Biochemist: The target is a DUF3892 domain-containing protein from Limimaricola, with this sequence: MQKTIQIKCIRRANHWKPRGSISHVGGGSLANRWKLELDEVIQKIESRDCMFFVNVGSDPVAVKVAVDREGTKYIKTVADGDFPTHLLNLPECP

The starting minibinder is: NEEEEEDEIQIKIMKNMLKYIPDGKKREAEKLITEFKKSKSSSTKFAIVMKMINYADKDEQQQ

Predicted structure:
């Protein structure tokens, strides 16, 4: 069954890259927290198993897979330019 | 219930996407919203949203 999932938080990598600094995303409730590695998120989007979104203010905004100049996949929102600003603005996952 | 909640979120996502879609694709995007509302299959609805997401980026290769 395909699912539409809200990302509520991120974790950043120790090795900083402009577009690839996000290592994990997470969400859920306090009782049922989840966390996925970036490559797991990309795999789920590309296989059409899941669609992810973030809330920007009160607006749900879709997440998509993008490719940087080096051919490396990362994620951003449809509202983002070349930098995943709306994802990077999310709080750190606990 | 869960199916209705998913539909509402997906419709909001589609409507919010319109402003990020190039002008040359906006009519096609509006047709996808109409097709979503007419669809009775959750797999078809999901595919429509995913197709619309592909319109909403610089990689959609404008004419």
């Amino acid at each position: 069954m395909q699912k539409t999932i809200q990302i509520k938080c991120i974790r950043r990598a120790n090795h900083w890259k402009p577009r690839g600094s996000i290592s994990h995303v997470g969400g859920g409730s306090l009782a049922n927290r989840w966390k996925l590695e970036l490559d797991e998120v990309i795999q789920k989007i590309e296989s059409r198993d899941c669609m992810f979104f973030v809330n920007v203010g009160s607006d749900p905004v879709a997440v998509k897979v993008a490719v940087d100049r080096e051919g490396t996949k990362y994620i951003k929102t449809v509202a983002d330019g070349d930098f995943p600003t709306h994802l990077l603005n999310l709080p750190e996952c606990p | 219930n869960e199916e209705e909640e998913e539909d509402e979120i997906q419709i909001k996502i589609m409507k919010n996407m319109l402003k990020y879609i190039p002008d040359g694709k906006k009519r096609e995007a509006e047709k996808l919203i109409t097709e979503f509302k007419k669809s009775k299959s959750s797999s078809t609805k999901f595919a429509i949203v995913m197709k619309m997401i592909n319109y909403a980026d610089k990689d959609e290769q404008q004419q």

Structural biologist: All the structures and effects on binding here are computed predictions, not measurements.

Biochemist: The first variant changes the binder's Q to D at position 10, M to Q at 17 and S to N at 42. Q10 hydrogen-bonds to target T4, M17 rests against target V78, and S42 grazes target Q2. Is it worth pursuing for binding?

Structural biologist: No, it is predicted to bind worse. D10 and Q17 keep those partners, but N42 has no steady contact, and binder A56 loses target V78. A polar side chain beside that valine may be unfavorable, though no substitution is isolated.

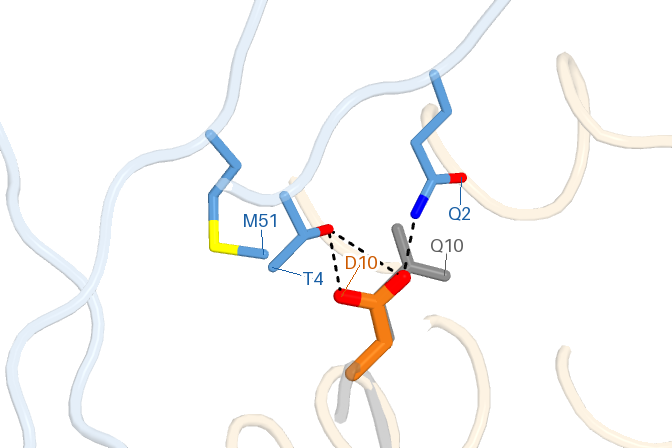
Q to D at position 10 near target Q2, T4 and M51, with the old side chain gray, the new one orange and target residues blue. Only one of the repeated predictions is pictured each time, with dashes for its possible hydrogen bonds; the text counts only contacts that most of the models share.

Biochemist: Binder K58, in a loop, has no steady target contact. Would K to R at position 58 help or hurt?

Structural biologist: Neither, really, in the prediction. Arginine keeps the charge and only brushes target V78 and D80, probably too lightly to matter.

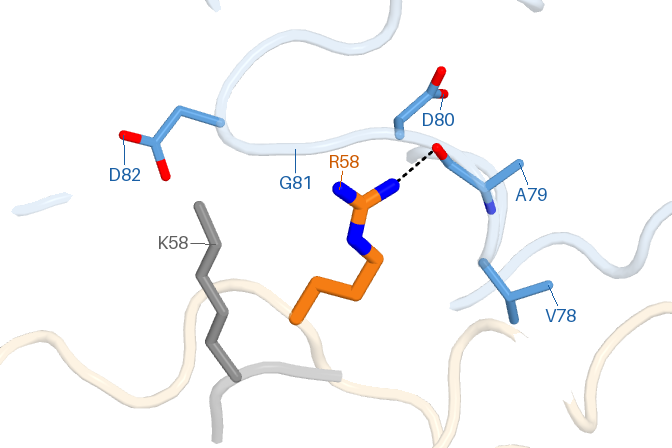
K to R at position 58, near target V78 and D80.

Biochemist: Binder Y20, in helix 1, lies against target V78 and A79. Does Y to M at position 20 make a poorer binder?

Structural biologist: Yes, a poorer one, as modelled. Methionine reaches both residues, but binder A56 loses target V78. The broad aromatic ring may cover this nonpolar patch better than a flexible chain.

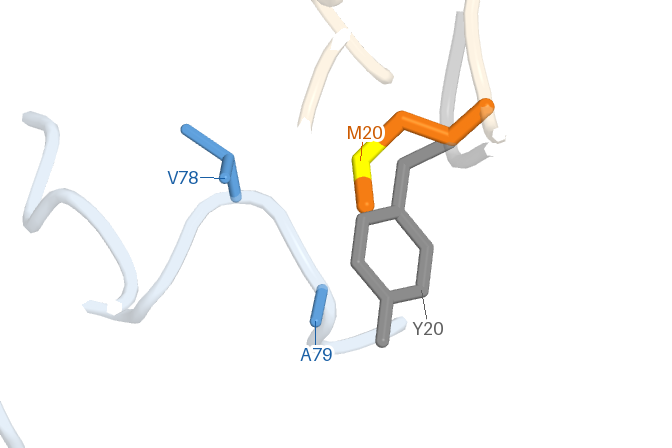
Y to M at position 20, beside target V78 and A79.

Biochemist: Binder E2 makes no lasting contact. Does E to W at position 2 give the target a stronger partner?

Structural biologist: No, an equivalent one is predicted. Tryptophan finds no steady contact either, so this end of helix 1 seems to lie outside the interface.

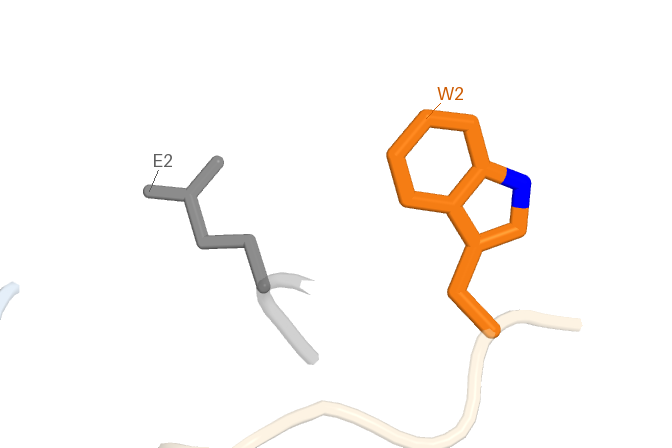
E to W at position 2, with the old binder laid onto the new pose and no target residue close enough to draw.

Biochemist: Binder I53, in helix 3, nestles against target M51, A62 and K64. Is I to Q at position 53 worth pursuing?

Structural biologist: No, predicted binding is worse. Glutamine keeps target M51 and hydrogen-bonds to the backbone of target V63, but gives up the other packing. This largely nonpolar spot probably suits a hydrocarbon side chain better than an amide.

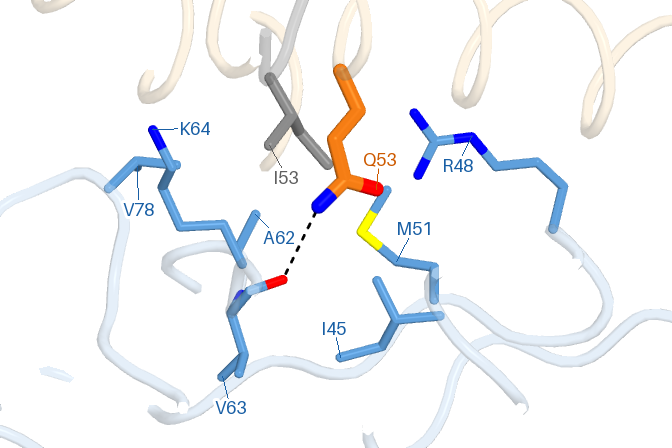
I to Q at position 53, among target M51, A62, V63 and K64.

Biochemist: Next come E to Q at position 6, V to F at 49 and I to V at 53. Binder E6 hydrogen-bonds to target T4's side chain and backbone, while V49, like I53, touches target M51. Would these help or hurt?

Structural biologist: Hurt, by the prediction. Q6 keeps the backbone bond but loses the side-chain one. F49 and V53 pack only against target M51, and binder Y20 loses target V78. Any of these losses could contribute.

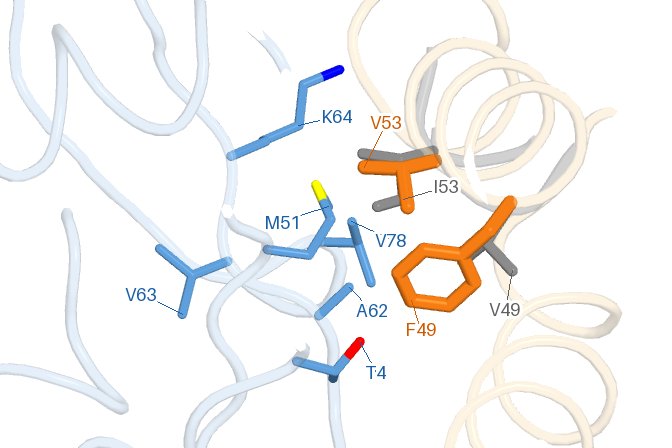
I to V at position 53 and V to F at 49, near target M51, A62 and K64.

Biochemist: Take I to M at position 13, Y to L at 20 and F to N at 46. Binder I13 contacts target F53, P60 and A62; Y20 covers target V78 and A79; F46 meets target Q2, R48, C50 and M51. Is this a poorer binder?

Structural biologist: Yes, it is expected to be poorer. M13 and L20 retain their partners, with M13 adding target V61, but N46 keeps only target Q2, hydrogen-bonding to it. Losing the ring's packing is plausibly costly, though the substitutions cannot be separated.

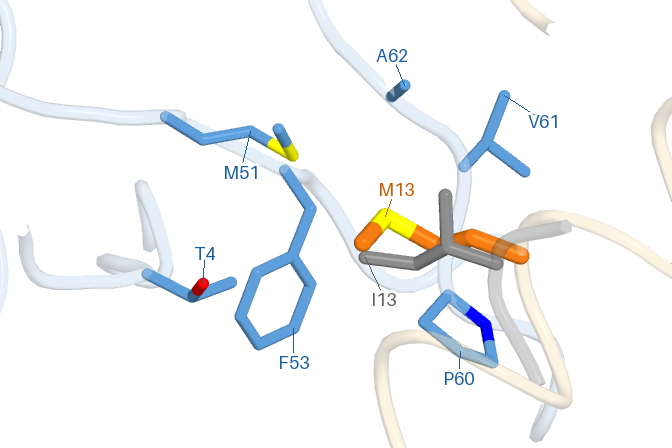
I to M at position 13, near target F53, P60, V61 and A62.

Biochemist: With that same ring spanning target Q2, R48, C50 and M51, does F to S at position 46 alone give the target a stronger partner?

Structural biologist: No, a weaker one, as computed. Serine reaches only target Q2, and binder M50 and I53 both lose target M51, although binder Q10 gains contacts. The ring probably helps seat helix 3 as well as filling its own site.

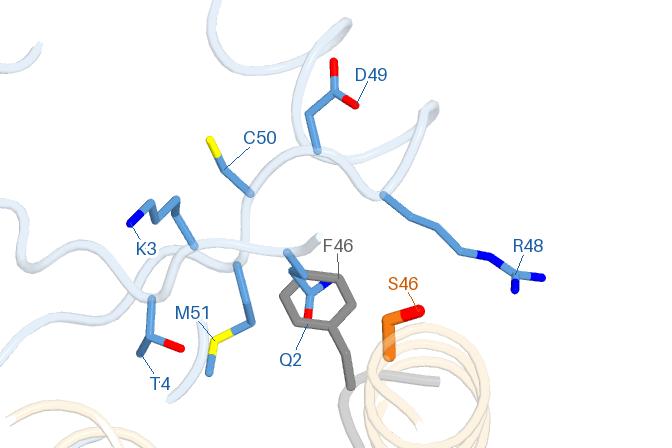
F to S at position 46, near target Q2, R48, C50 and M51.

Biochemist: The binder's loop residue D59 just grazes target K64. Is D to N at position 59 worth pursuing?

Structural biologist: Not for binding; the prediction is about unchanged. Asparagine has no steady contact, suggesting that the charge here matters little. The starting design remains the best design so far.

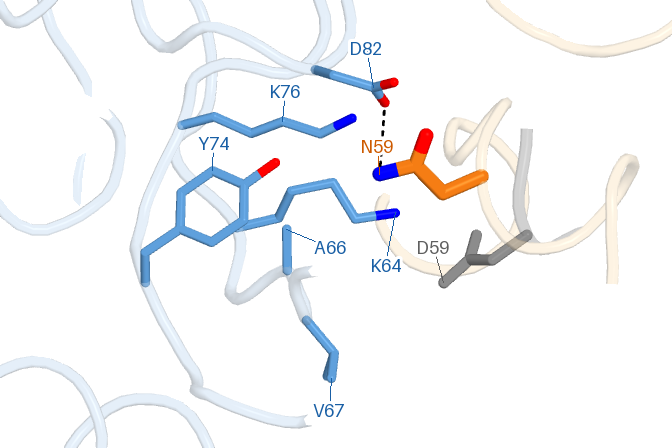
D to N at position 59, near target K64, K76 and D82.

Biochemist: Would D to S at position 59, replacing that same aspartate near target K64, help or hurt?

Structural biologist: Help, according to the prediction, and this becomes the best design so far. Serine hydrogen-bonds to target K76 and sits against target G81, while binder I53's backbone gains a hydrogen bond to target K64. Since asparagine also removes the charge, the benefit likely comes from a small hydroxyl side chain letting the loop settle closer.

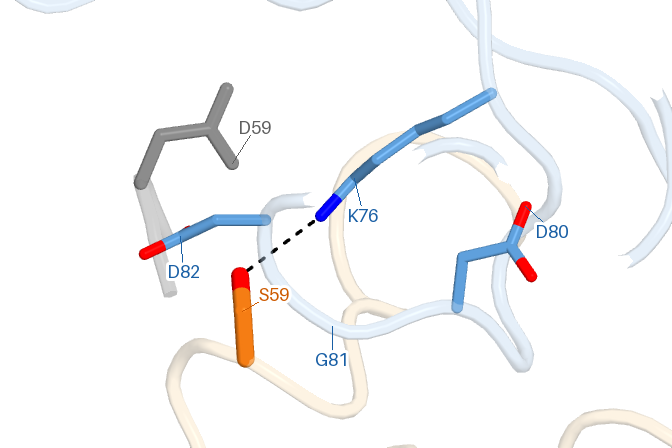
D to S at position 59, near target K76 and G81, with the old binder laid onto the new pose.

Biochemist: Keeping S59, the next variant has I to L at position 9, M to A at 17 and I to V at 53. Binder I9 touches target F53, M17 now only skims target V78, and I53's side chain meets target M51 and A62. Is it a poorer binder than the best design so far?

Structural biologist: No, it is predicted to be better, and all three substitutions carry forward. L9 spans target T4, F53 and P60, while A17 still skims target V78. V53 keeps target A62 and the backbone bond to target K64, but loses M51.

Elsewhere, binder N16 meets target V61, binder K19 forms a salt bridge with target D59, and binder N54's backbone bonds to target K64. Leucine's shape and the two smaller side chains may let the helices sit more snugly. Valine at 53 also appears in an earlier, poorer variant, so the credit belongs to the combination.

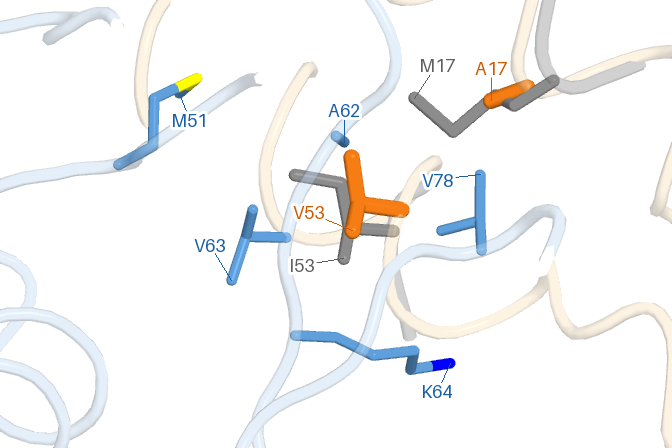
I to V at position 53 and M to A at 17, near target A62, K64 and V78.

Biochemist: Now consider K to N at position 19, N to E at 54 and D to H at 57. Binder K19 and D57 form salt bridges with target D59 and K76, respectively, and N54 has that backbone bond. Does the target get a stronger partner?

Structural biologist: No, a weaker one is predicted. Both bridges vanish, H57 only brushes target K64, and binder S59 loses its contacts. E54 keeps the backbone bond and pairs with target R48, apparently without making up the loss.

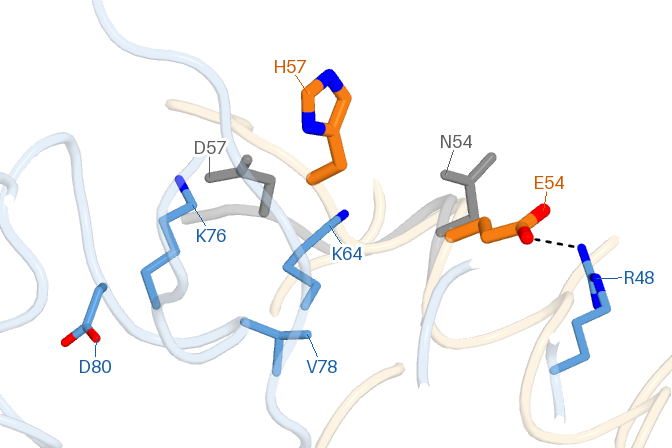
D to H at position 57 and N to E at 54, near target R48, K64 and K76.

Biochemist: Binder A56 tucks against target V78, its backbone hydrogen-bonded to target K64. Is A to Y at position 56 worth pursuing?

Structural biologist: No, modelled binding is worse. Tyrosine retains only a glancing contact with target K64, binder V53 loses its backbone bond, and binder M50 leaves target M51. The ring is probably too bulky for the loop's close approach.

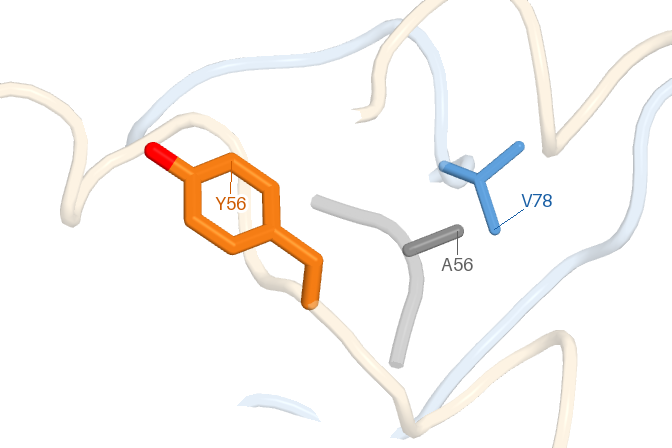
A to Y at position 56, beside target V78.

Biochemist: What about K to A at position 12, I to S at 13 and Y to F at 20? Binder K12 touches target P60, I13 meets target F53 and P60, and Y20 covers target V78 and A79. Help or hurt?

Structural biologist: Hurt, and badly, in the prediction. The binder cannot be placed reliably, so its new contacts are unknown. Shortening the side chains at 12 and 13 may strip away the packing around target P60.

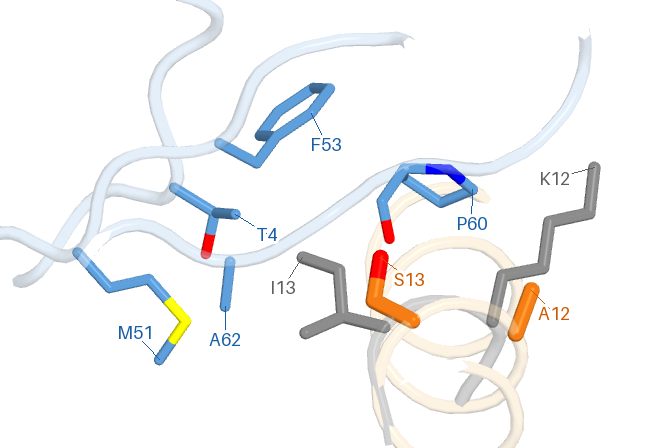
I to S at position 13 and K to A at 12, near target F53 and P60, with the variant laid onto the earlier design's pose.

Biochemist: Another variant has D to N at position 7, A to S at 47 and K to P at 58. Binder D7 and A47 lack steady contacts, but K58 now lies against target A79 and D80 and shares a backbone-to-backbone hydrogen bond with target V78. Is it a poorer binder?

Structural biologist: Yes, far poorer, as predicted. N7 stays free, S47 grazes target R48, and P58 merely brushes target V78. Proline lacks an amide hydrogen and restricts the backbone, so it could disrupt the loop's pairing, though its effect is not isolated.

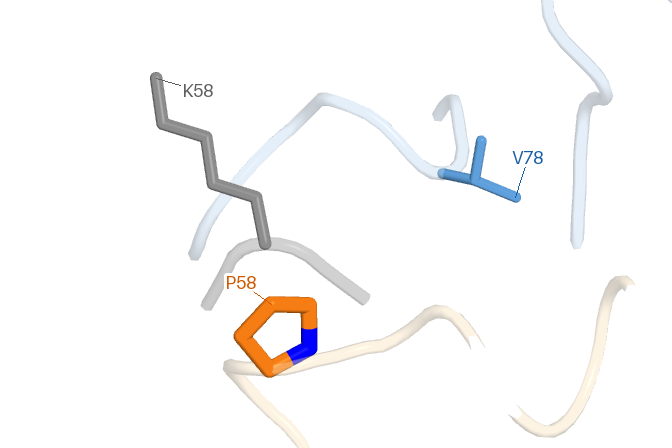
K to P at position 58, beside target V78, with the old binder laid onto the new pose.

Biochemist: Then there are L to Y at position 9, F to H at 46 and A to L at 56. Binder L9 spans target T4, F53 and P60; F46 meets target Q2, R48, C50 and M51; A56 engages target K64 and V78. Do they give the target a stronger partner?

Structural biologist: No, a far weaker one is expected, with no trustworthy placement to explain why. Extra bulk at 56 and a more polar residue at 46 would both fit the earlier single substitutions.

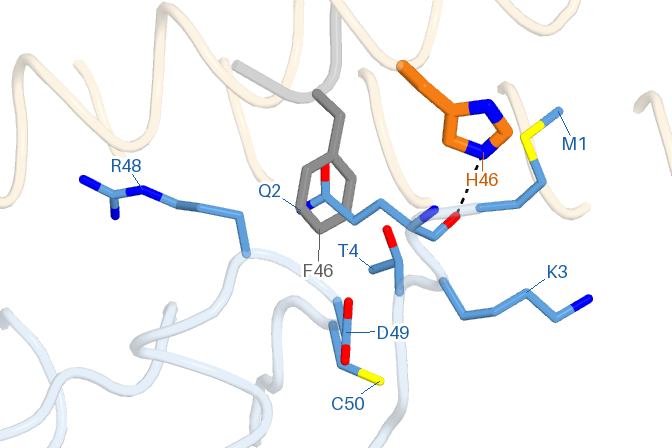
F to H at position 46, near target Q2, R48 and C50.

Biochemist: Consider V to L at position 53, K to R at 58 and S to N at 59. Binder V53 engages target A62 and K64; K58 runs along target V78, A79 and D80; S59 holds target K76 and G81. Is this worth pursuing?

Structural biologist: No, it is predicted to bind far worse. L53 keeps its contacts, but R58 and N59 have no steady ones, and binder K19's salt bridge disappears. Each loop substitution is neutral in the starting design, perhaps because those positions have little contact to lose there.

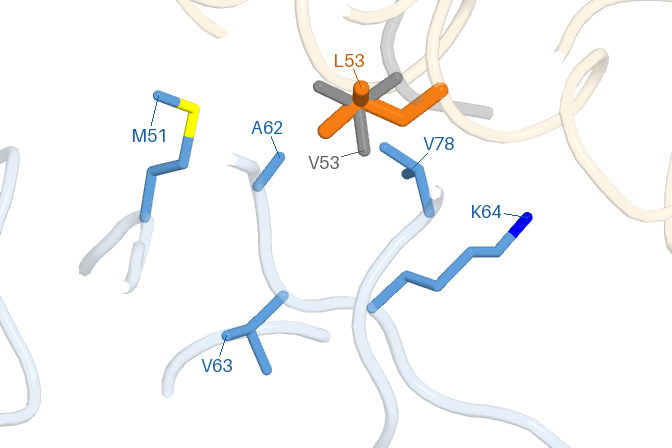
V to L at position 53, near target M51, A62 and K64.

Biochemist: Take F to M at position 46, N to R at 54 and A to G at 56. Binder F46 contacts target Q2, R48, C50 and M51, the backbones of N54 and A56 bond to target K64, and A56 touches target V78. Would these help or hurt?

Structural biologist: Hurt greatly, as modelled. Methionine keeps the ring's partners, but R54 only grazes target E46, and G56 only skims target K64. The backbone bonds to that lysine are gone, as is binder D57's salt bridge. The loop may be displaced, perhaps partly through glycine's flexibility.

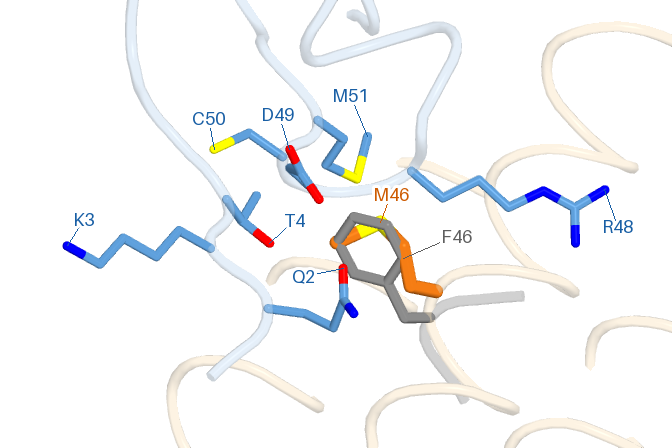
F to M at position 46, near target Q2, R48, C50 and M51.

Biochemist: Which design is best overall?

Structural biologist: The one combining I to L at position 9, M to A at 17, I to V at 53 and D to S at 59. It is predicted to bind far better than the start, with a confidently modelled interface: NEEEEEDELQIKIMKNALKYIPDGKKREAEKLITEFKKSKSSSTKFAIVMKMVNYADKSEQQQ

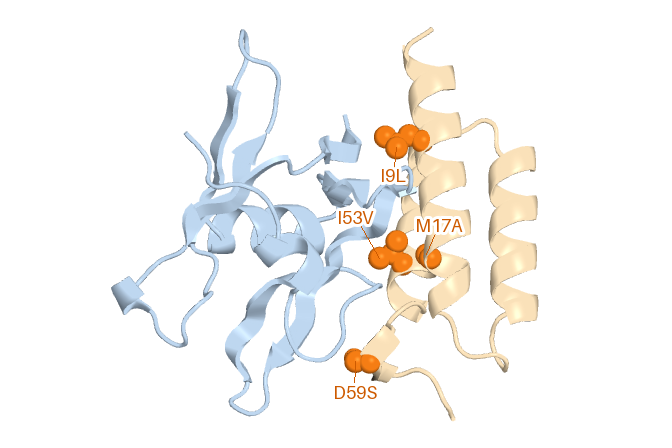
The final complex, with the target pale blue, the binder pale orange and side chains that differ from the start as orange spheres.

Biochemist: What does this target want from a binder?

Structural biologist: The predictions favor nonpolar packing from two helices, plus a close-fitting loop. In binder helix 1, that means aliphatic L9 and I13 against target F53 and P60, and aromatic Y20 over target V78 and A79. Around them, binder E6 and Q10 hydrogen-bond to target T4, and binder K19 pairs with target D59. In helix 3, they favor F46, V49 and M50 around target M51, and a compact nonpolar residue at 53, with valine doing well alongside L9 and A17.

The favored binder loop has small A56, acidic D57 and the hydroxyl of S59, the latter two engaging target K76. Backbone bonds run from binder positions 53, 54 and 56 to target K64, and from 58 to target V78.

The predictions argue against small polar residues at 46, glutamine at 53, methionine at 20 and bulk at 56. Less certainly, since the evidence comes from combined substitutions, they also disfavor trimming 12 and 13, removing the salt bridges, and unsettling the engaged loop with glycine at 56, proline at 58 or the loss of serine at 59.